Researcher: The target is an avidin family protein from an unclassified Mesorhizobium: MSWLGTWRNQYGSVVEITGEEGGRISGTFRTALEDSAFFGMTVPLFGACHGDVIGFTCAAEGRVGAAAVSYTGILRNGKLEMLWHTVADAALSAEKEGAPARARKLPAWRAFGTSLDSFERVS

The starting nanobody, numbered sequentially, is: QLQLVESGGGLVQAGGSLRLSCTASGSAYRMGWFRQGPGKEREFVAVIKVFTGITYYVDSVKGRFTISRDNAKNTLYLQMNSLKSEDTAVYYCAAEKKFSVIERFYWGKGTRVTVSS

Modelled complex:
């Protein structure tokens, strides 16, 4: 089983795996989510795989500030079920009610996110 | 829109306990409690990530307050023990619907807690 090819999640975000050698993978990530740090970008990904399990990471300066996202997942019944974790350095927010939004550093309780994605092979 | 309705506030003597509740009209990613004391800015109290159950607390309430959630009822709780006069505030339920770099909090109207000596 090769990981090479195009994978799309339930939102339309795309992972393109273009390299697979010795359990190492590389490719690109493109999010469909308009409120993501990486929206409008093609971000390199790097990671590892073994059998039906895979993990990879992207990190870059995003639209509001630096961000990283990591995925770990398992292929079951043709679906790649993934858990992702992210950290963002900043978000657009108002200093107080009524103030204009601007990029503001995130405190620890808000900087981290995690959830599930399900990807299917497109090609 | 996510609607949040708090309850459980009241008058309590120092050293006493109260449990606050907040019912949400829909799904949330992260829920928490903030408070605003007399003459003060609104401040963070506690938060729970709905998916993971991971919690954070402001230092002044650690060991005294416990945040929890009943997923079936879409209800957030704050168990407040060993209450002090400094805990007197309007307590606000807050929620986020997703992780985002474009901040959007939903807020309840608040419930008042008064701790008397």
């Amino acid at each position: 089983m090769s990981w090479l090819g195009t994978w799309r999640n339930q939102y339309g975000s795309v992972v393109e795996i273009t390299g697979e050698e010795g359990g190492r993978i590389s490719g690109t990530f493109r999010t469909a989510l308009e409120d993501s740090a990486f929206f409008g970008m093609t971000v390199p990904l790097f990671g590892a795989c073994h059998g039906d399990v895979i993990g990879f990471t992207c990190a870059a300066e995003g639209r509001v500030g630096a961000a990283a996202v990591s995925y770990t997942g398992i292929l079951r019944n043709g679906k790649l079920e993934m858990l992702w974790h992210t950290v963002a350095d900043a978000a657009l927010s108002a200093e107080k009610e009524g103030a204009p939004a601007r990029a503001r550093k995130l405190p620890a309780w808000r900087a981290f996110g995690t959830s599930l994605d399900s990807f299917e092979r497109v090609s | 829109q996510l609607q949040l309705v708090e309850s459980g506030g009241g008058l309590v003597q120092a050293g006493g306990s109260l449990r606050l509740s907040c019912t949400a009209s829909g799904s949330a990613y992260r829920m928490g409690w903030f408070r605003q004391g007399p003459g003060k800015e609104r401040e963070f109290v506690a938060v729970i990530k709905v998916f993971t159950g991971i919690t954070y607390y402001v230092d002044s309430v650690k060991g005294r307050f416990t945040i929890s959630r009943d997923n079936a009822k879409n209800t957030l709780y704050l168990q407040m023990n060993s209450l002090k006069s400094e805990d007197t505030a309007v307590y606000y339920c807050a929620a986020e619907k997703k992780f985002s770099v474009i901040e959007r909090f939903y807020w309840g109207k608040g419930t008042r807690v008064t701790v008397s000596s």

Modeller: All structures and effects on binding here are a prediction model's presumably reasonable guesses, not measurements.

Researcher: Is Val101Asn with Glu103Met in the binder a neutral change for binding?

Modeller: No, it's predicted to be highly detrimental. Val101 originally rests against target Ser36, Ala37 and Val64, while Glu103 hydrogen-bonds to target Ser93. The mutant cannot be placed reliably, and either mutation could be responsible. The starting design remains the template, our running best.

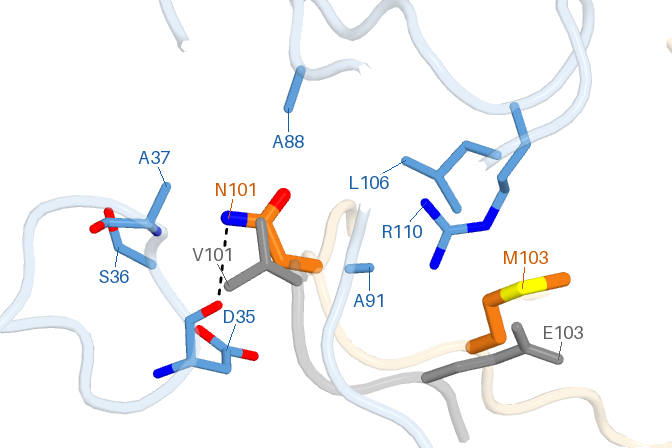
Val101Asn and Glu103Met near target Asp35, Ser36, Ala37 and Arg110, with old side chains gray, new ones orange and target residues blue. The close-ups each come from a single predicted structure, whose polar contacts are dashed; the text counts only contacts that most of the models share.

Researcher: Judge the Ala28Val, Lys97Pro design: does binding drop?

Modeller: Yes, predicted binding drops. Neither position touches the target consistently, before or after, and binder Tyr29 even gains contact with target Gly113, so the contacts don't explain it.

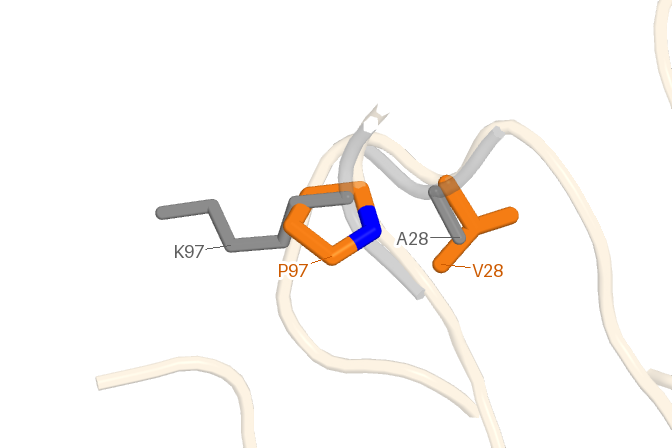
Ala28Val and Lys97Pro, with no target residue close enough to draw.

Researcher: Is Glu96Gln with Phe99Ser expected to enhance or reduce affinity?

Modeller: To reduce it greatly, leaving no dependable binding arrangement. Glu96 forms a salt bridge with target Arg110, and Phe99 covers target Thr86, Ala88 and Ala111 through Gly113. Losing the charge, the ring or both probably removes an anchor.

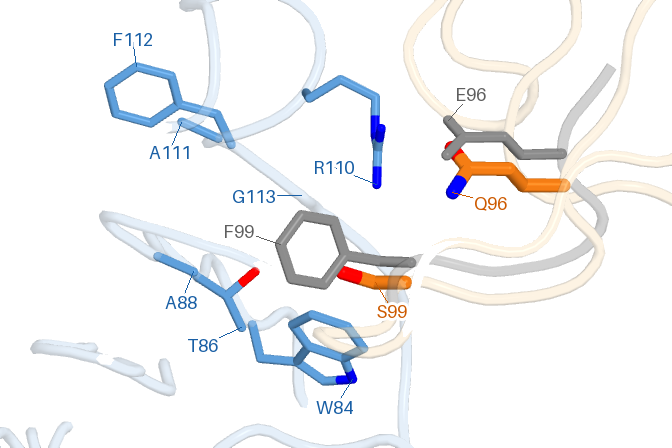
Glu96Gln and Phe99Ser near target Thr86, Arg110 and Phe112.

Researcher: Could Phe51Leu cost the binder some grip?

Modeller: No, the modelled grip stays about the same. Phenylalanine touches target Leu83, Ser115 and Leu116; leucine touches Thr114 and Ser115. Another hydrophobic side chain apparently serves, but the template keeps Phe51.

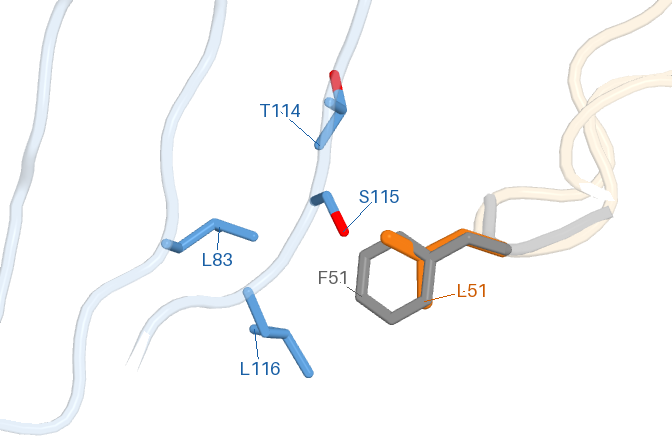
Phe51Leu near target Leu83, Thr114, Ser115 and Leu116.

Researcher: Is Tyr29Phe neutral as far as binding goes?

Modeller: No, it's predicted to be beneficial, and it joins the template. A hydrogen bond to the target's Thr114 backbone gives way to packing against Trp84, Gly113 and Thr114. Binder Phe51 and Thr52 also reach Thr114, though Glu103 loses its bond to target Ser93. Without the hydroxyl, the ring presumably settles more snugly against these strands.

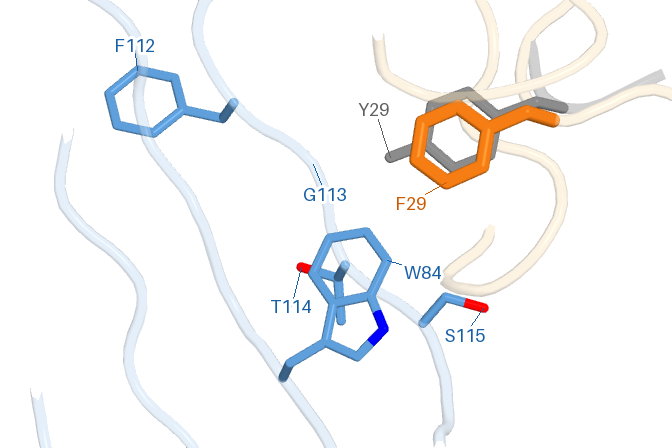
Tyr29Phe near target Trp84, Gly113 and Thr114.

Researcher: Does binding drop with Phe51Tyr?

Modeller: Yes, it drops in the prediction. The ring keeps target Leu83, Thr114 and Leu116 but loses Ser115. A hydroxyl may sit poorly beside this leucine-lined patch.

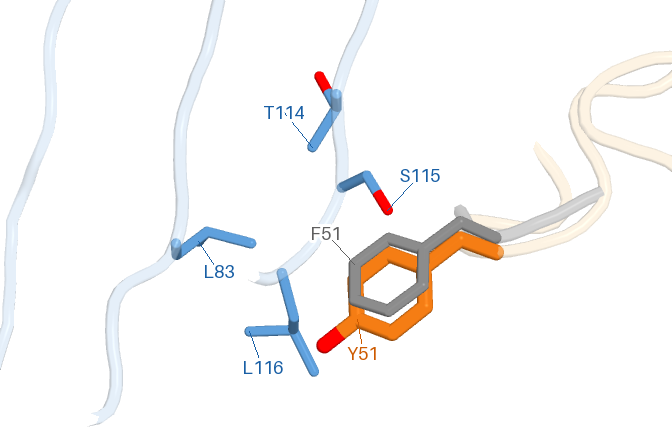
Phe51Tyr near target Leu83, Ser115 and Leu116.

Researcher: Should Lys49Leu with Arg104Lys be affinity-enhancing or affinity-reducing?

Modeller: It's expected to be enhancing, and both enter the template. Position 49 loses its hydrogen bond to the target's Phe112 backbone, with leucine only grazing Trp109 and Phe112. Position 104 loses its salt bridge to target Asp35. However, binder Val101, Glu103 and Phe105 gain contacts with target Ser36, Ser93 and Arg110, respectively. That loop may seat better, but neither mutation can be credited alone.

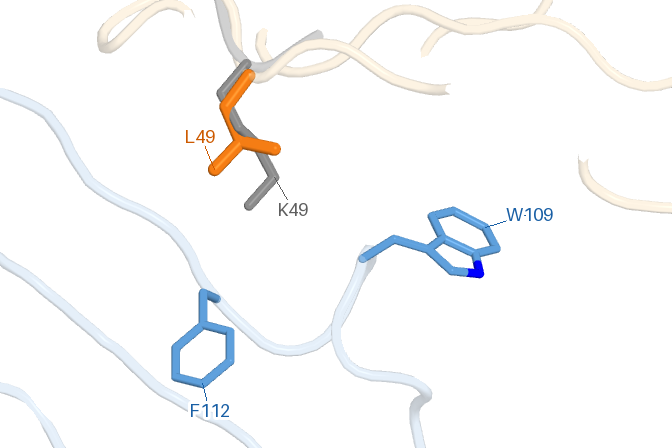
Lys49Leu near target Trp109 and Phe112.

Researcher: Could Leu49Gln loosen the grip?

Modeller: No, the predicted grip tightens, and the template takes Gln49. Glutamine restores the hydrogen bond to the target's Phe112 backbone without lysine's charge, which may explain the gain. Binder Ile102 also meets target Leu92, while Arg30 loses its bond to the target's Arg110 backbone.

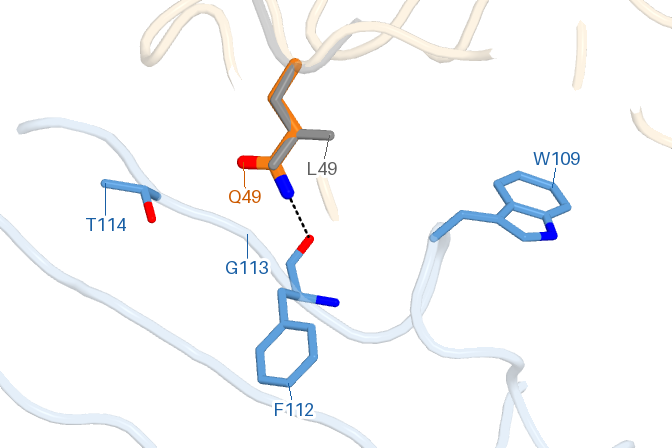
Leu49Gln near target Trp109, Phe112 and Gly113.

Researcher: Is Gln49Thr a neutral change?

Modeller: No, it's computed to be detrimental. Threonine is polar but probably too short to reach target Phe112, and it makes no lasting contact. Binder Phe29 and Phe51 lose some packing too.

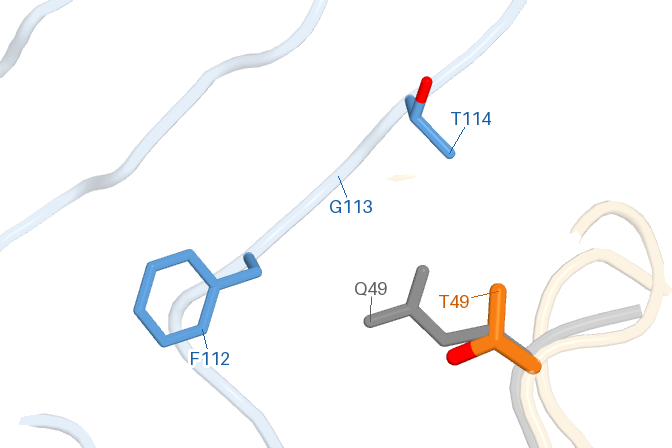
Gln49Thr near target Phe112, Gly113 and Thr114.

Researcher: Judge Lys98Asp: does binding fall?

Modeller: Yes, modelled binding falls. The salt bridge to target Asp35 becomes a likely repulsion between negative charges. Binder Lys104 now pairs with Asp35, apparently without compensating, and binder Ser100, Val101 and Phe105 lose contacts.

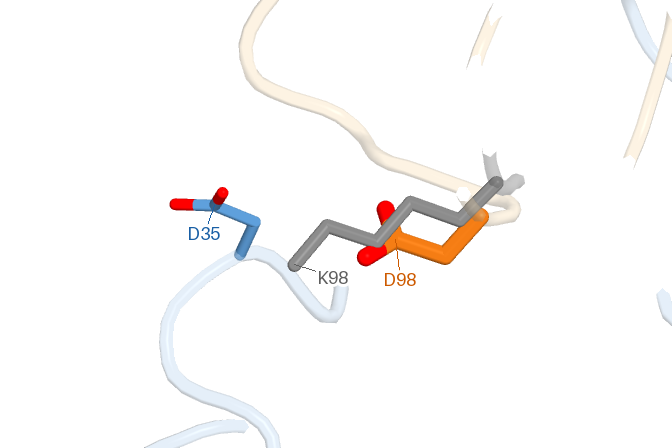
Lys98Asp near target Asp35.

Researcher: Is Arg30Phe with Tyr56Leu expected to raise or lower affinity?

Modeller: To lower it. Phe30 still touches target Arg110, without arginine's like charge, but gives up Trp109 and the hydrogen bond to the Phe112 backbone. Leu56 keeps target Trp109 but loses Ala108. Either loss could matter.

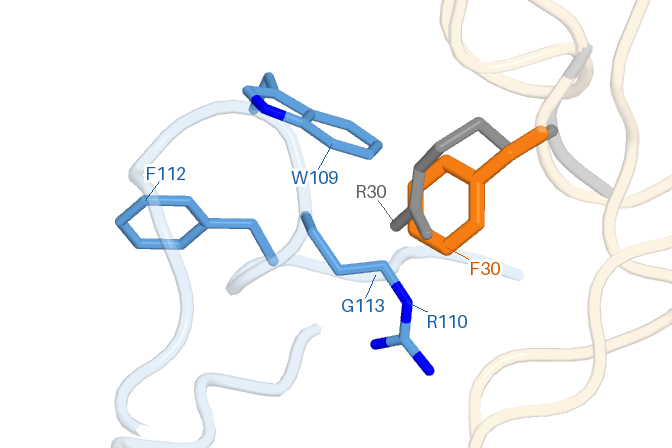
Arg30Phe near target Trp109, Arg110 and Phe112.

Researcher: Could Phe99Leu with Ser100Ile cost some grip?

Modeller: Yes, the predicted grip loosens sharply. Leu99 touches target Trp84 and Thr86, abandoning Ala88 and Ala111 through Gly113. Ile100 preserves serine's contacts with target Asp35 and Arg110, so the missing ring is the likelier cause, though it isn't isolated.

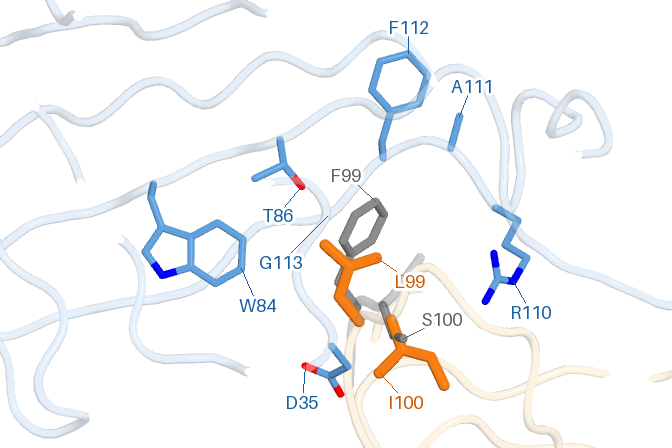
Phe99Leu and Ser100Ile near target Asp35, Trp84, Thr86 and Phe112.

Researcher: Is Tyr56Phe with Val101Tyr neutral?

Modeller: No, it's predicted to be detrimental. Phe56 retains target Ala108 and Trp109. Tyr101 keeps the backbone bonds to target Asp35 and Leu92 and adds a hydrogen bond to Arg63, but leaves Ser36, Ala37 and Ala91. Compact valine may fit better there, although the hydroxyl lost at 56 could also count.

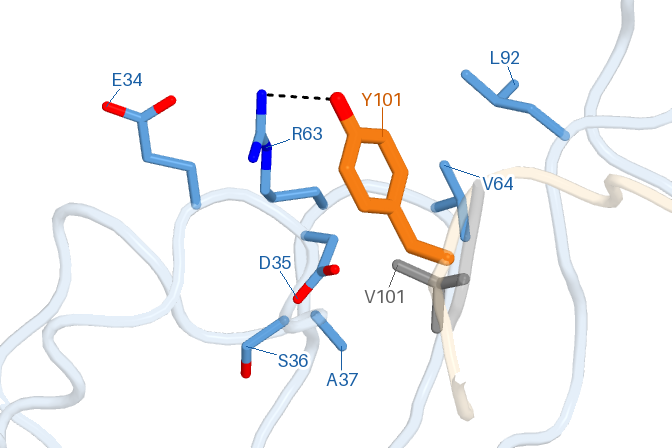
Val101Tyr near target Asp35, Ser36, Arg63 and Leu92.

Researcher: Judge the Phe51Ile, Lys98His design: does binding drop?

Modeller: Yes, computed binding drops. Ile51 holds target Ser115 and Leu116 but loses Leu83 and Thr114. Histidine, usually uncharged, offers target Asp35 a hydrogen bond in place of a salt bridge. Both changes plausibly contribute.

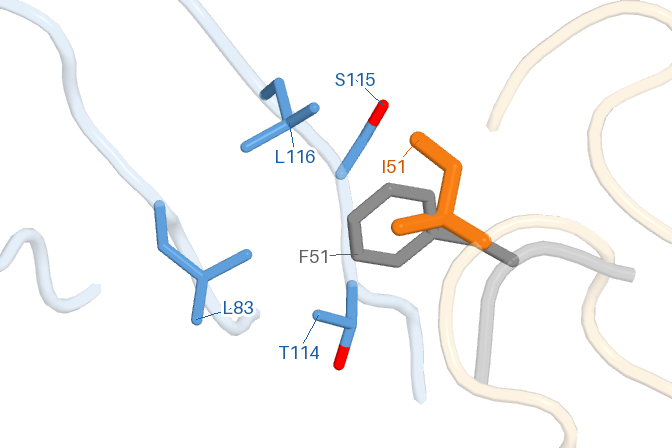
Phe51Ile near target Leu83, Thr114, Ser115 and Leu116.

Researcher: Would Arg30Ser with Ser100Asp enhance or reduce affinity?

Modeller: It's expected to do neither, so the template stands. Ser30 gives up arginine's contacts, including its unfavorable closeness to target Arg110. Asp100 keeps the backbone bond to Arg110 but puts negative charge beside target Asp35. Binder Glu103 gains a salt bridge with the target's Arg104. Gains and losses may cancel.

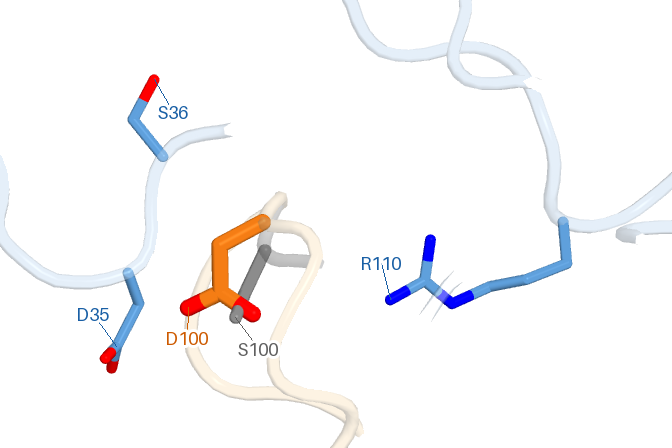
Ser100Asp near target Asp35, Ser36 and Arg110.

Researcher: Could Lys98Asn with Ser100Phe weaken the binder's hold?

Modeller: Yes, the modelled hold weakens. Asn98 loses the salt bridge to target Asp35 and merely brushes Tyr11. Phe100 keeps serine's contacts, which points tentatively to the lost charge.

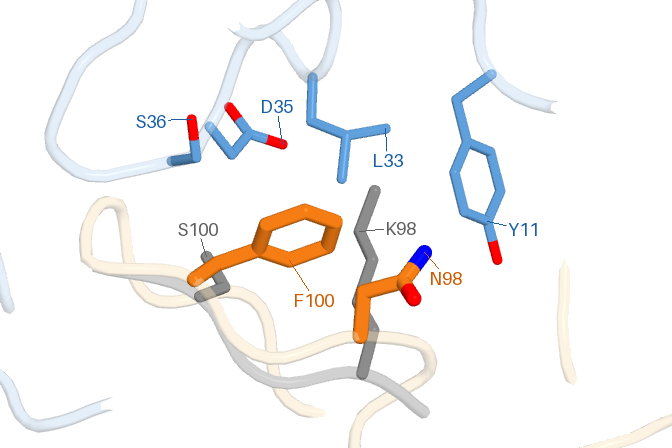
Lys98Asn and Ser100Phe near target Tyr11 and Asp35.

Researcher: Is Thr52Asn neutral for binding?

Modeller: Yes, about neutral in the prediction. Either small polar residue lies against target Thr114. Binder Arg30 regains its bond to the target's Arg110 backbone without evident benefit, and Thr52 stays.

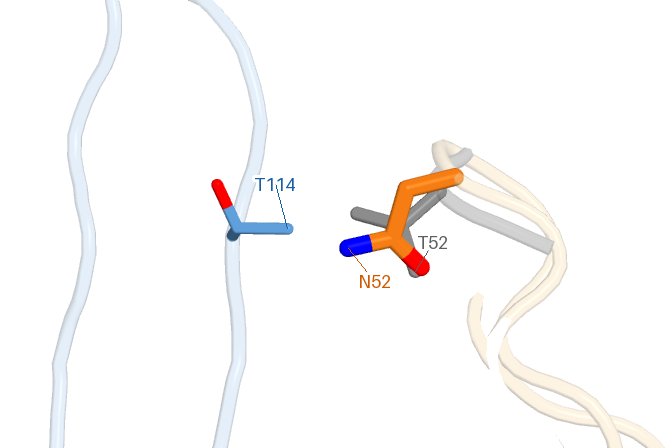
Thr52Asn near target Thr114.

Researcher: Does binding drop with Phe99Met and Ser100Tyr?

Modeller: Yes, predicted binding drops steeply. Met99 keeps target Thr86, Ala111 and Phe112 but misses Ala88 and Gly113, while Tyr100 loses the backbone bond to target Arg110. Flexible methionine may replace a flat ring poorly, and tyrosine may shift the loop.

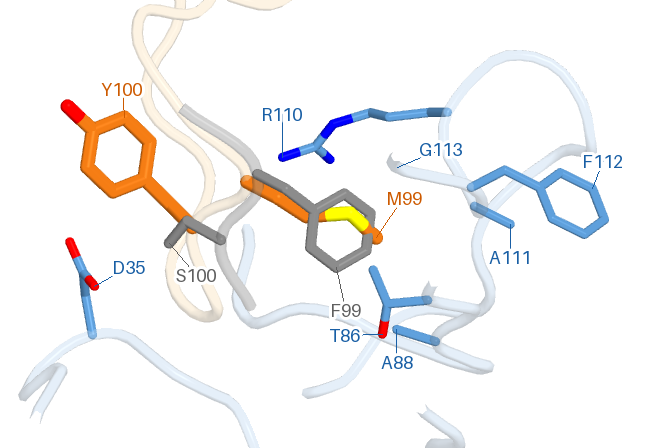
Phe99Met and Ser100Tyr near target Asp35, Thr86, Arg110 and Phe112.

Researcher: Which design comes out best overall?

Modeller: The template carrying Tyr29Phe, Lys49Gln and Arg104Lys. It is predicted to bind far better than the start, with a confidently modelled interface.

Its sequence is: QLQLVESGGGLVQAGGSLRLSCTASGSAFRMGWFRQGPGKEREFVAVIQVFTGITYYVDSVKGRFTISRDNAKNTLYLQMNSLKSEDTAVYYCAAEKKFSVIEKFYWGKGTRVTVSS

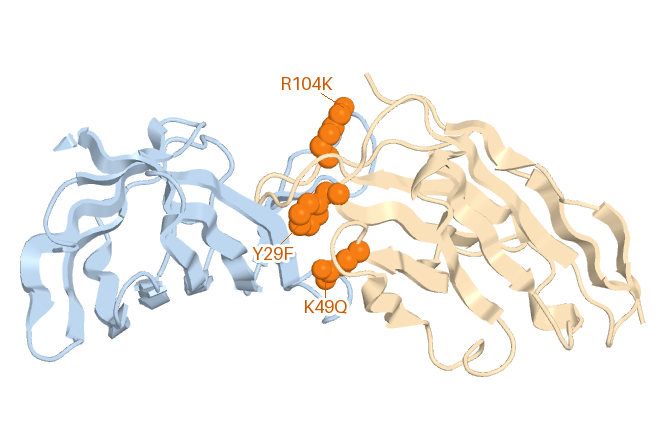
The final complex, with the target pale blue, the binder pale orange and side chains that differ from the start as orange spheres.

Researcher: What does this target want from a binder?

Modeller: The predictions favor hydrophobic packing along the target strand from Phe112 to Leu116 and its neighbors. On the binder, that means phenylalanine at 29 and 99, and phenylalanine or perhaps leucine at 51. They also favor a long, uncharged hydrogen-bond donor at 49 and a positive side chain at 98, facing target Asp35.

In the best model, binder Glu96 pairs with target Arg110, and Val101 and Glu103 make backbone bonds to target Leu92. Like Phe99, these are only changed in paired mutations, so their individual importance is inferred. Binder Phe34, Phe44, Val47, Tyr56 and Phe105 give target Trp109 a hydrophobic surround, while position 52 accepts threonine or asparagine.

The predictions argue against tyrosine at binder position 29 or 51, threonine at 49 and negative charge at 98. Less certainly, they disfavor a bulky ring at 101. Every design that replaces Phe99 fares far worse, so they favor keeping that ring.